Q: The target is a STAS domain-containing protein, possibly just one domain of it: MASNFQISSIKKNHNLHLRLYGDFDVTSAQELINTLLTHGAGYCDIFIDTNNLEAIHPFGRDTLQMNLNNFKKQLNNLFFIGTNKHKIAPN

The starting binder is a 120-residue nanobody: QLQLVESGGGLVQPGGSLRLSCEASGFTVSSYVMAWYRQAPGKQRELVAFITSSSYTNYADSVKGRFTISRDNAKNTVYLQMNSLRPEDTAIYYCAKLEPSWSLSGDAYWGKGTPVTVSS

Where do they meet?

A: The nanobody covers a set of target strands bearing Phe47, Phe79 and Ile81. Its CDR2 loop lies toward the target's polar Asn13, Asn15 and His17, while CDR3 reaches the target's Leu78 and the helical residues Phe71, Lys72 and Lys85. Numbering is sequential along each chain, with no antibody scheme. All structures and outcomes here come from computation, not measurement.

Q: Taking that nanobody as the working design, what does Ser54→Asn do in CDR2?

A: It is predicted to weaken binding. Ser54 hydrogen-bonds to the target's Asn15 and to the backbone of its Asn13. Asparagine is also polar but may be too long for that arrangement. The variant cannot be placed reliably, so its contacts are unknown.

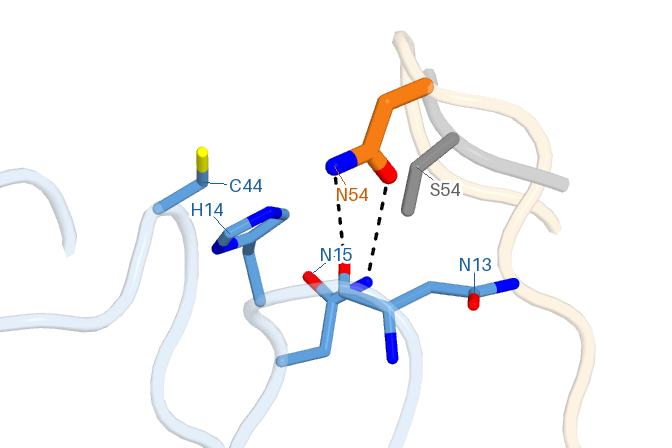
Ser54→Asn near target Asn13, His14 and Asn15, with the old side chain gray, the new one orange and target residues blue. Dashes in these pictures mark polar contacts in a single prediction; the discussion ignores those that don't recur across predictions.

Q: What about Asn58→Asp, further along CDR2?

A: This variant underperforms in silico. Asn58 rests against the target's His17. Aspartate keeps the shape but adds a negative charge and removes a hydrogen-bond donor. Either could matter, and there is no dependable model of the complex to distinguish them.

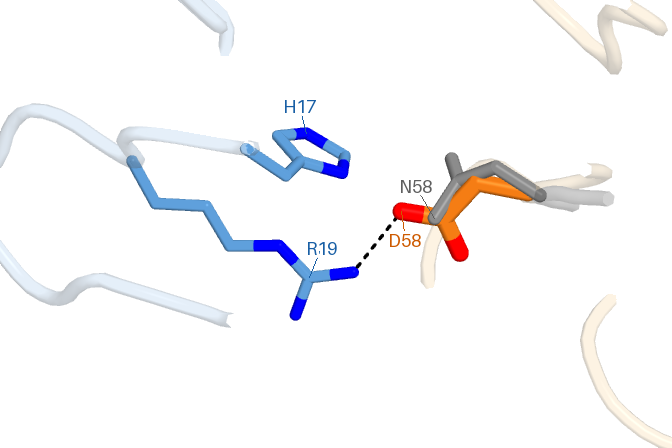
Asn58→Asp beside target His17 and Arg19.

Q: How does Trp102→Asp fare in CDR3?

A: Predicted binding weakens. The tryptophan lies against the target's Phe71, Lys72 and the stretch from Leu75 to Leu78. The variant has no clear placement, but a small, charged side chain is presumably a poor substitute for a broad ring on this partly nonpolar surface.

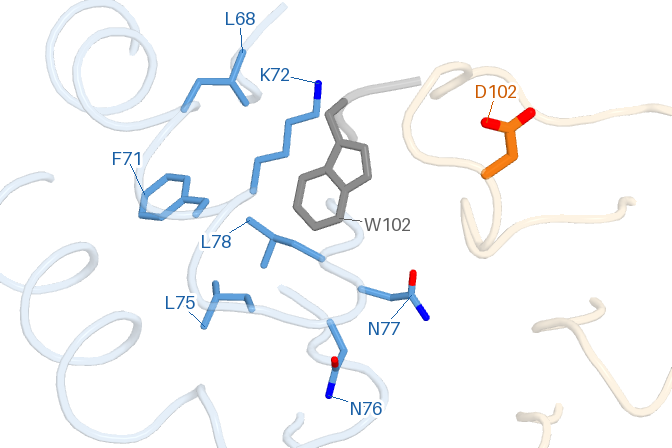
Trp102→Asp laid onto the earlier design's pose, among target residues including Phe71, Lys72 and Leu75.

Q: And Ser54→Pro?

A: It underperforms in silico, with no trustworthy pose. Proline lacks the hydroxyl that serine offers to the target's Asn13 and Asn15, and it constrains the backbone. Together with the asparagine result, this suggests that the position suits a small hydrogen-bonding residue.

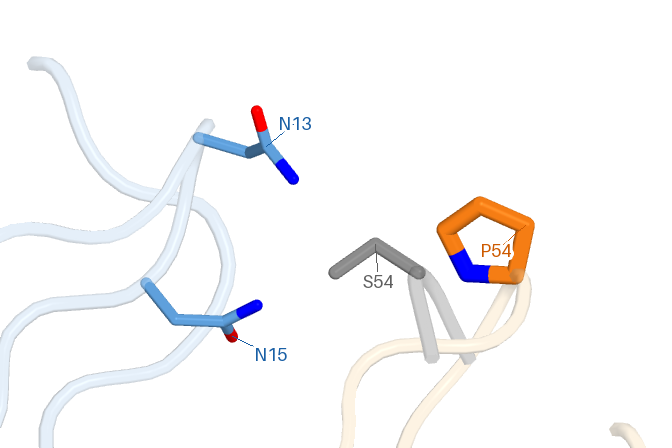
Ser54→Pro with target Asn13 and Asn15.

Q: What happens next door, with Ser55→Asp?

A: This mutation is predicted to strengthen binding, and it joins the working design. Ser55 has no consistent contact with the target, and aspartate only grazes the target's Asn13. Elsewhere, binder Phe50 loses its contact with target His17. These contacts do not explain the gain.

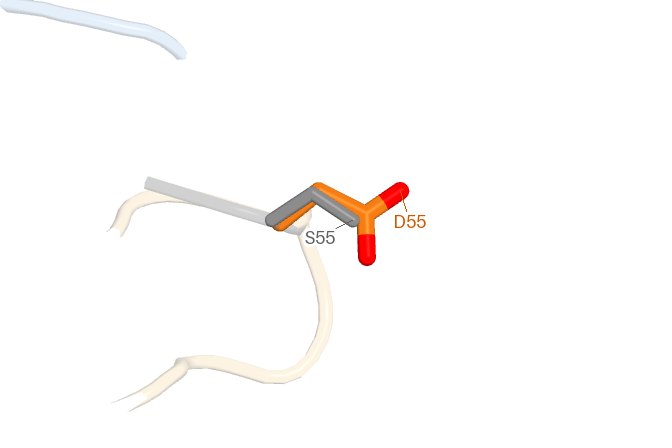
Ser55→Asp, with no target residue close enough to be drawn.

Q: With Asp55 in place, what does Ser53→Glu do?

A: It underperforms by a wide margin in silico. Ser53, in CDR2, sits at the edge of contact with the target's Asp45. Glutamate would bring bulk and a like charge toward that residue, so crowding or repulsion is plausible, though the variant's position is unresolved.

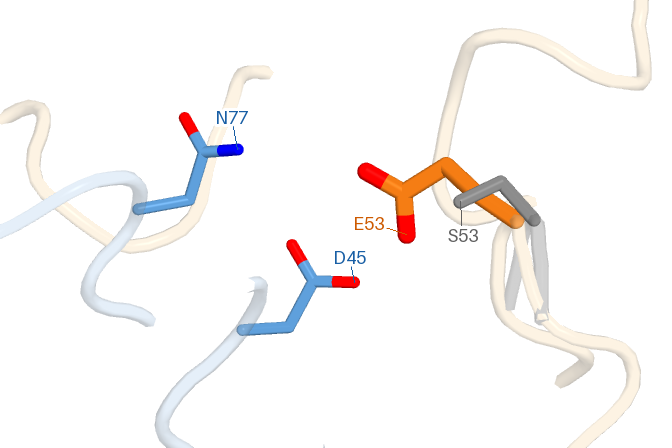
Ser53→Glu laid onto the earlier design's pose, near target Asp45 and Asn77.

Q: How about Asp107→Gln in CDR3?

A: Binding is expected to weaken. Asp107 forms a salt bridge with the target's Lys85, whereas the neutral glutamine finds no lasting partner. A new salt bridge appears between binder Asp61 and target Arg19, but apparently does not make up the loss.

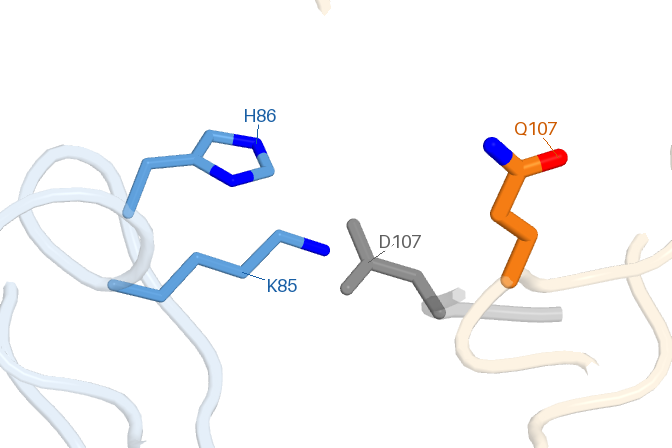
Asp107→Gln beside target Lys85 and His86.

Q: What comes of Ser101→Ala in the same loop?

A: It greatly outperforms the working design in silico and is carried forward. Alanine keeps the backbone-to-backbone hydrogen bond with target Leu78 and the contact with target Phe80. It also nestles against Leu78, and its backbone hydrogen-bonds to target Asn91. A small nonpolar side chain seems to suit these hydrophobic neighbours.

The surroundings shift too, which may contribute. Binder Tyr37, in the framework, gains a hydrogen bond to target Lys85, while binder Thr52 loses contact with target Asn15, and binder Pro100 with target Asn77 and Phe79.

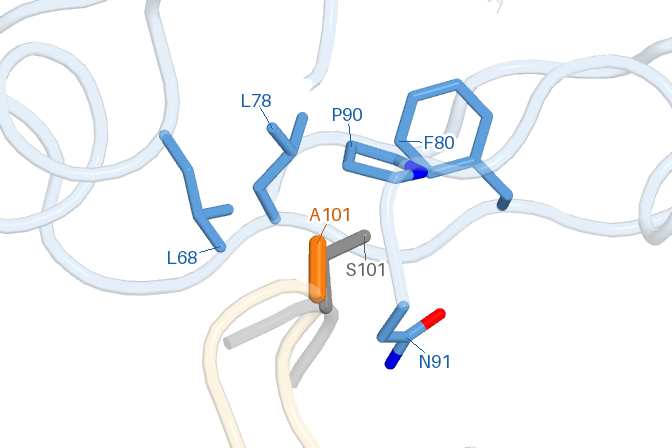
Ser101→Ala among target Leu68, Leu78, Phe80, Pro90 and Asn91.

Q: The working design now has Asp55 and Ala101. What does Leu98→Ile do?

A: It is predicted to weaken binding sharply. Leu98, in CDR3, leans on the target's Phe79. Isoleucine is similarly hydrophobic but branches closer to the backbone, which could spoil the fit or alter the loop. No reliable pose emerges to show which.

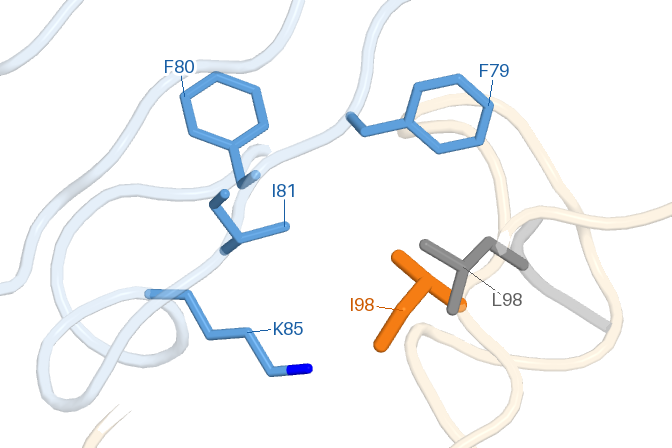
Leu98→Ile with target Phe79, Phe80, Ile81 and Lys85.

Q: And Asp107→Glu?

A: The two perform about equally in silico, so Asp107 stays. Glutamate preserves the salt bridge to target Lys85. Set beside the glutamine variant, this suggests that negative charge matters more here than side-chain length.

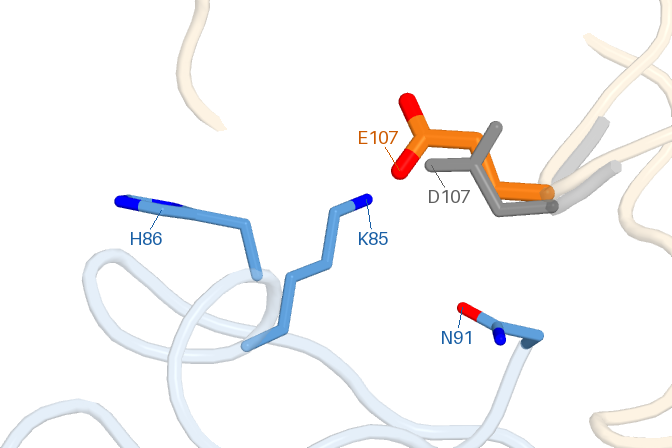
Asp107→Glu near target Lys85, His86 and Asn91.

Q: How does Ala101→Ile compare?

A: It underperforms alanine in silico. Isoleucine retains the backbone hydrogen bonds to target Leu78 and Asn91 and extends to target Leu68 and Pro90, while binder Pro100 regains its earlier contacts. However, binder Trp102 loses touch with Leu68, and the bond from binder Tyr37 to target Lys85 disappears. The larger side chain may gain its contacts at the expense of more useful ones.

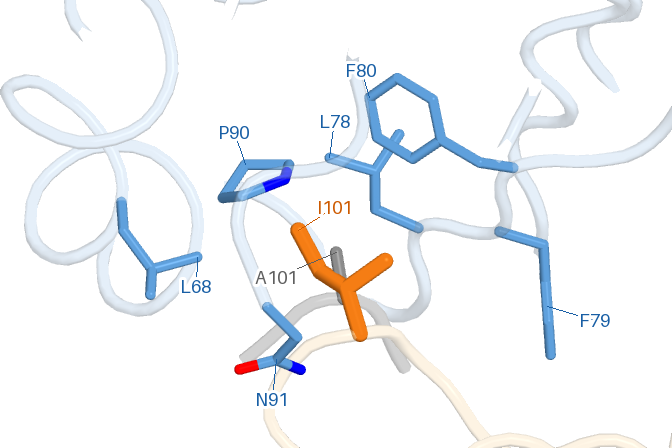
Ala101→Ile among target residues including Leu68, Leu78, Phe80 and Pro90.

Q: What is the result of Trp102→Tyr?

A: A large drop in predicted binding. In the working design, tryptophan spans the target's Leu68, Phe71, Lys72 and Leu75 through Leu78. Tyrosine merely brushes target Lys72, Leu75 and Asn91, and binder Tyr37 loses its hydrogen bond. Gains elsewhere, including a hydrogen bond from binder Asn58 to target His17, do not compensate. The smaller ring probably cannot fill the site.

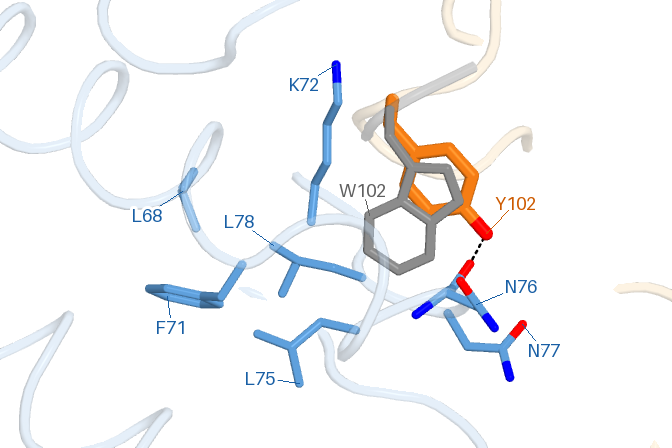
Trp102→Tyr with target residues including Leu68, Phe71, Lys72 and Leu75.

Q: And Trp102→Ile?

A: It underperforms severely in silico, and the complex has no well-defined arrangement. Hydrophobicity alone seems unable to replace tryptophan's reach from target Leu68 to Leu78. Aspartate, tyrosine and isoleucine all point to a need for the large, flat indole ring.

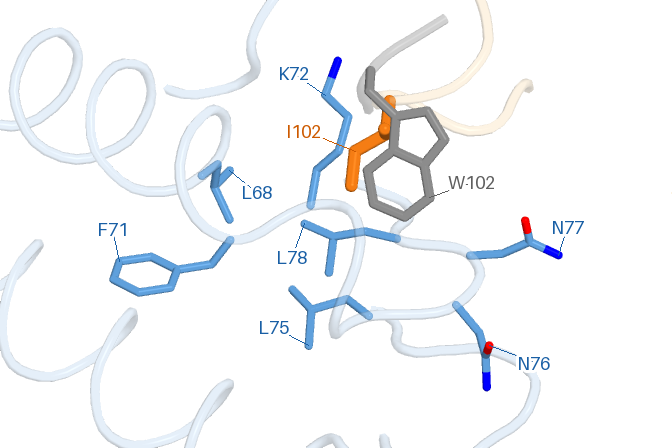
Trp102→Ile with target residues including Leu68, Phe71 and Leu78.

Q: What does Leu98→Arg do?

A: Binding is predicted to be much weaker. A long, charged side chain replaces the leucine facing target Phe79, and the variant cannot be positioned with confidence. Given the isoleucine result, this spot appears to depend on leucine's shape, probably along with its nonpolar character.

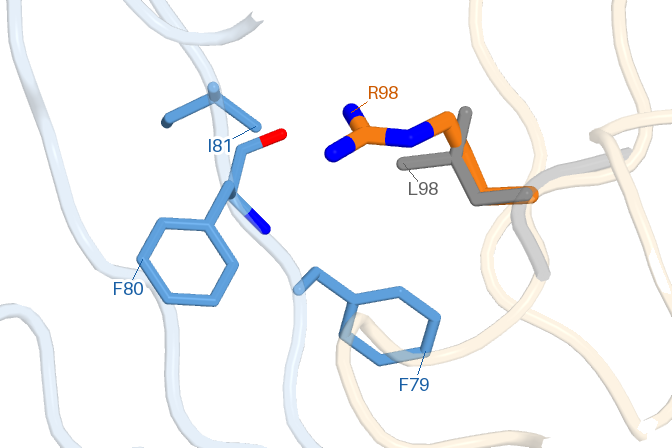
Leu98→Arg laid onto the earlier design's pose, beside target Phe79, Phe80 and Ile81.

Q: Back in CDR2, how does Phe50→Trp fare?

A: Predicted binding is essentially unchanged, and Phe50 is kept. Phenylalanine contacts target Phe47, while tryptophan also reaches target His17 and Ile81. Nearby contacts rearrange: among other shifts, binder Tyr56 gains a hydrogen bond to target Asn13 as binder Ser54 loses its own. The gains and losses may cancel.

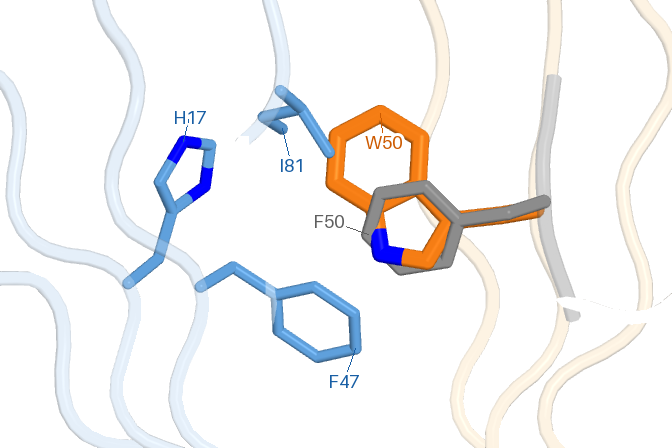
Phe50→Trp beside target His17, Phe47 and Ile81.

Q: What about Thr52→Ser?

A: The variant outperforms in silico and becomes the working design. Serine keeps this CDR2 position's contact with target Phe47 and adds a hydrogen bond to target Asn15. Binder Ser53 now hydrogen-bonds to target Asp45, binder Val33 touches that same aspartate, and binder Phe50 meets target Ile81. Removing threonine's methyl group may let the loop settle more closely.

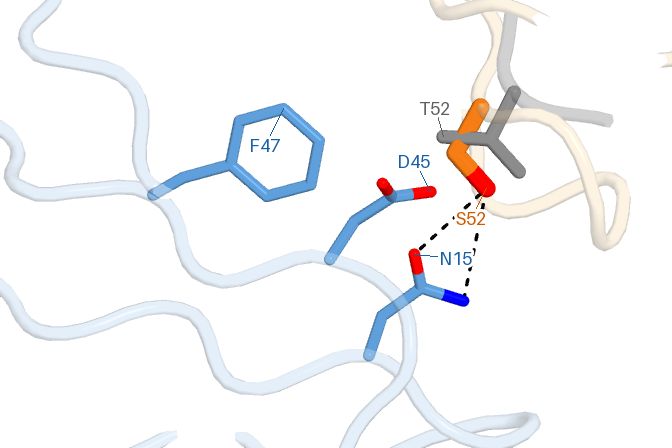
Thr52→Ser with target Asn15, Asp45 and Phe47.

Q: And Glu99→Asp in CDR3?

A: It is predicted to weaken binding greatly. Glu99 only skims the target's Leu78 and Phe79, and the variant yields no dependable pose, so the contacts leave the result unexplained. Glutamate's extra length might help hold CDR3 in shape.

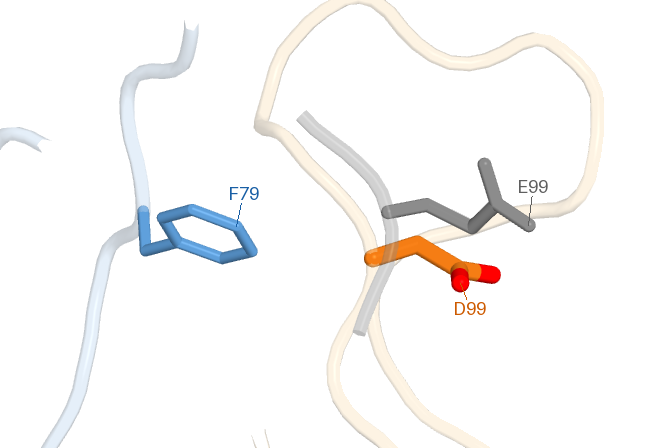
Glu99→Asp near target Phe79.

Q: Which design ranks highest overall?

A: The one carrying Thr52→Ser/Ser55→Asp/Ser101→Ala. It far outperforms the starting nanobody in silico, and its interface is modelled with confidence. Its sequence is: QLQLVESGGGLVQPGGSLRLSCEASGFTVSSYVMAWYRQAPGKQRELVAFISSSDYTNYADSVKGRFTISRDNAKNTVYLQMNSLRPEDTAIYYCAKLEPAWSLSGDAYWGKGTPVTVSS

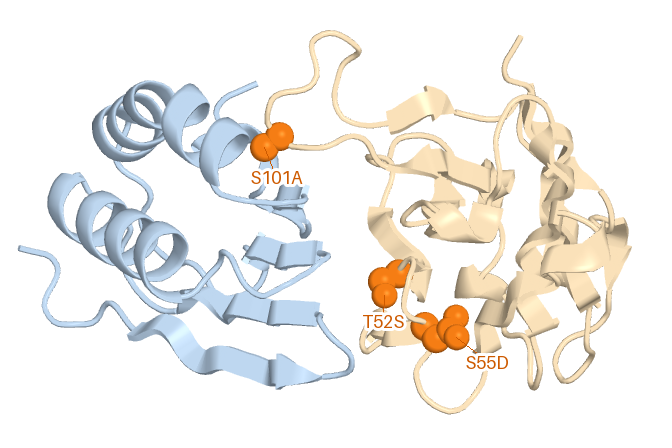
The whole final complex, with the target pale blue, the binder pale orange and the side chains that differ from the start as orange spheres.

Q: What does this target want from a binder?

A: The predictions favor a closely fitted nonpolar centre. In CDR3, that means tryptophan at 102 against the target's Leu68, Phe71 and Leu75, leucine at 98 on target Phe79, and a small alanine at 101, whose backbone pairs with target Leu78. Binder Val33, Leu47 and Phe50 cover the target's Phe47, Phe79 and Ile81, with tryptophan tolerated at 50.

Around that centre, they favor serines at binder positions 52, 53 and 54, hydrogen-bonding among the target's Asn13, Asn15 and Asp45, with binder Tyr56 and Asn58 against target His17. Either acidic residue serves at 107, opposite target Lys85. Aspartate at 55 and glutamate at 99 are also preferred, despite little direct contact.

They disfavor an acid at 53 or 58, asparagine or proline at 54, a bulky isoleucine at 101, smaller residues at 102 and loss of the charge at 107. Arginine at 98 is best avoided too, and even the conservative Leu98→Ile and Glu99→Asp carry large predicted costs.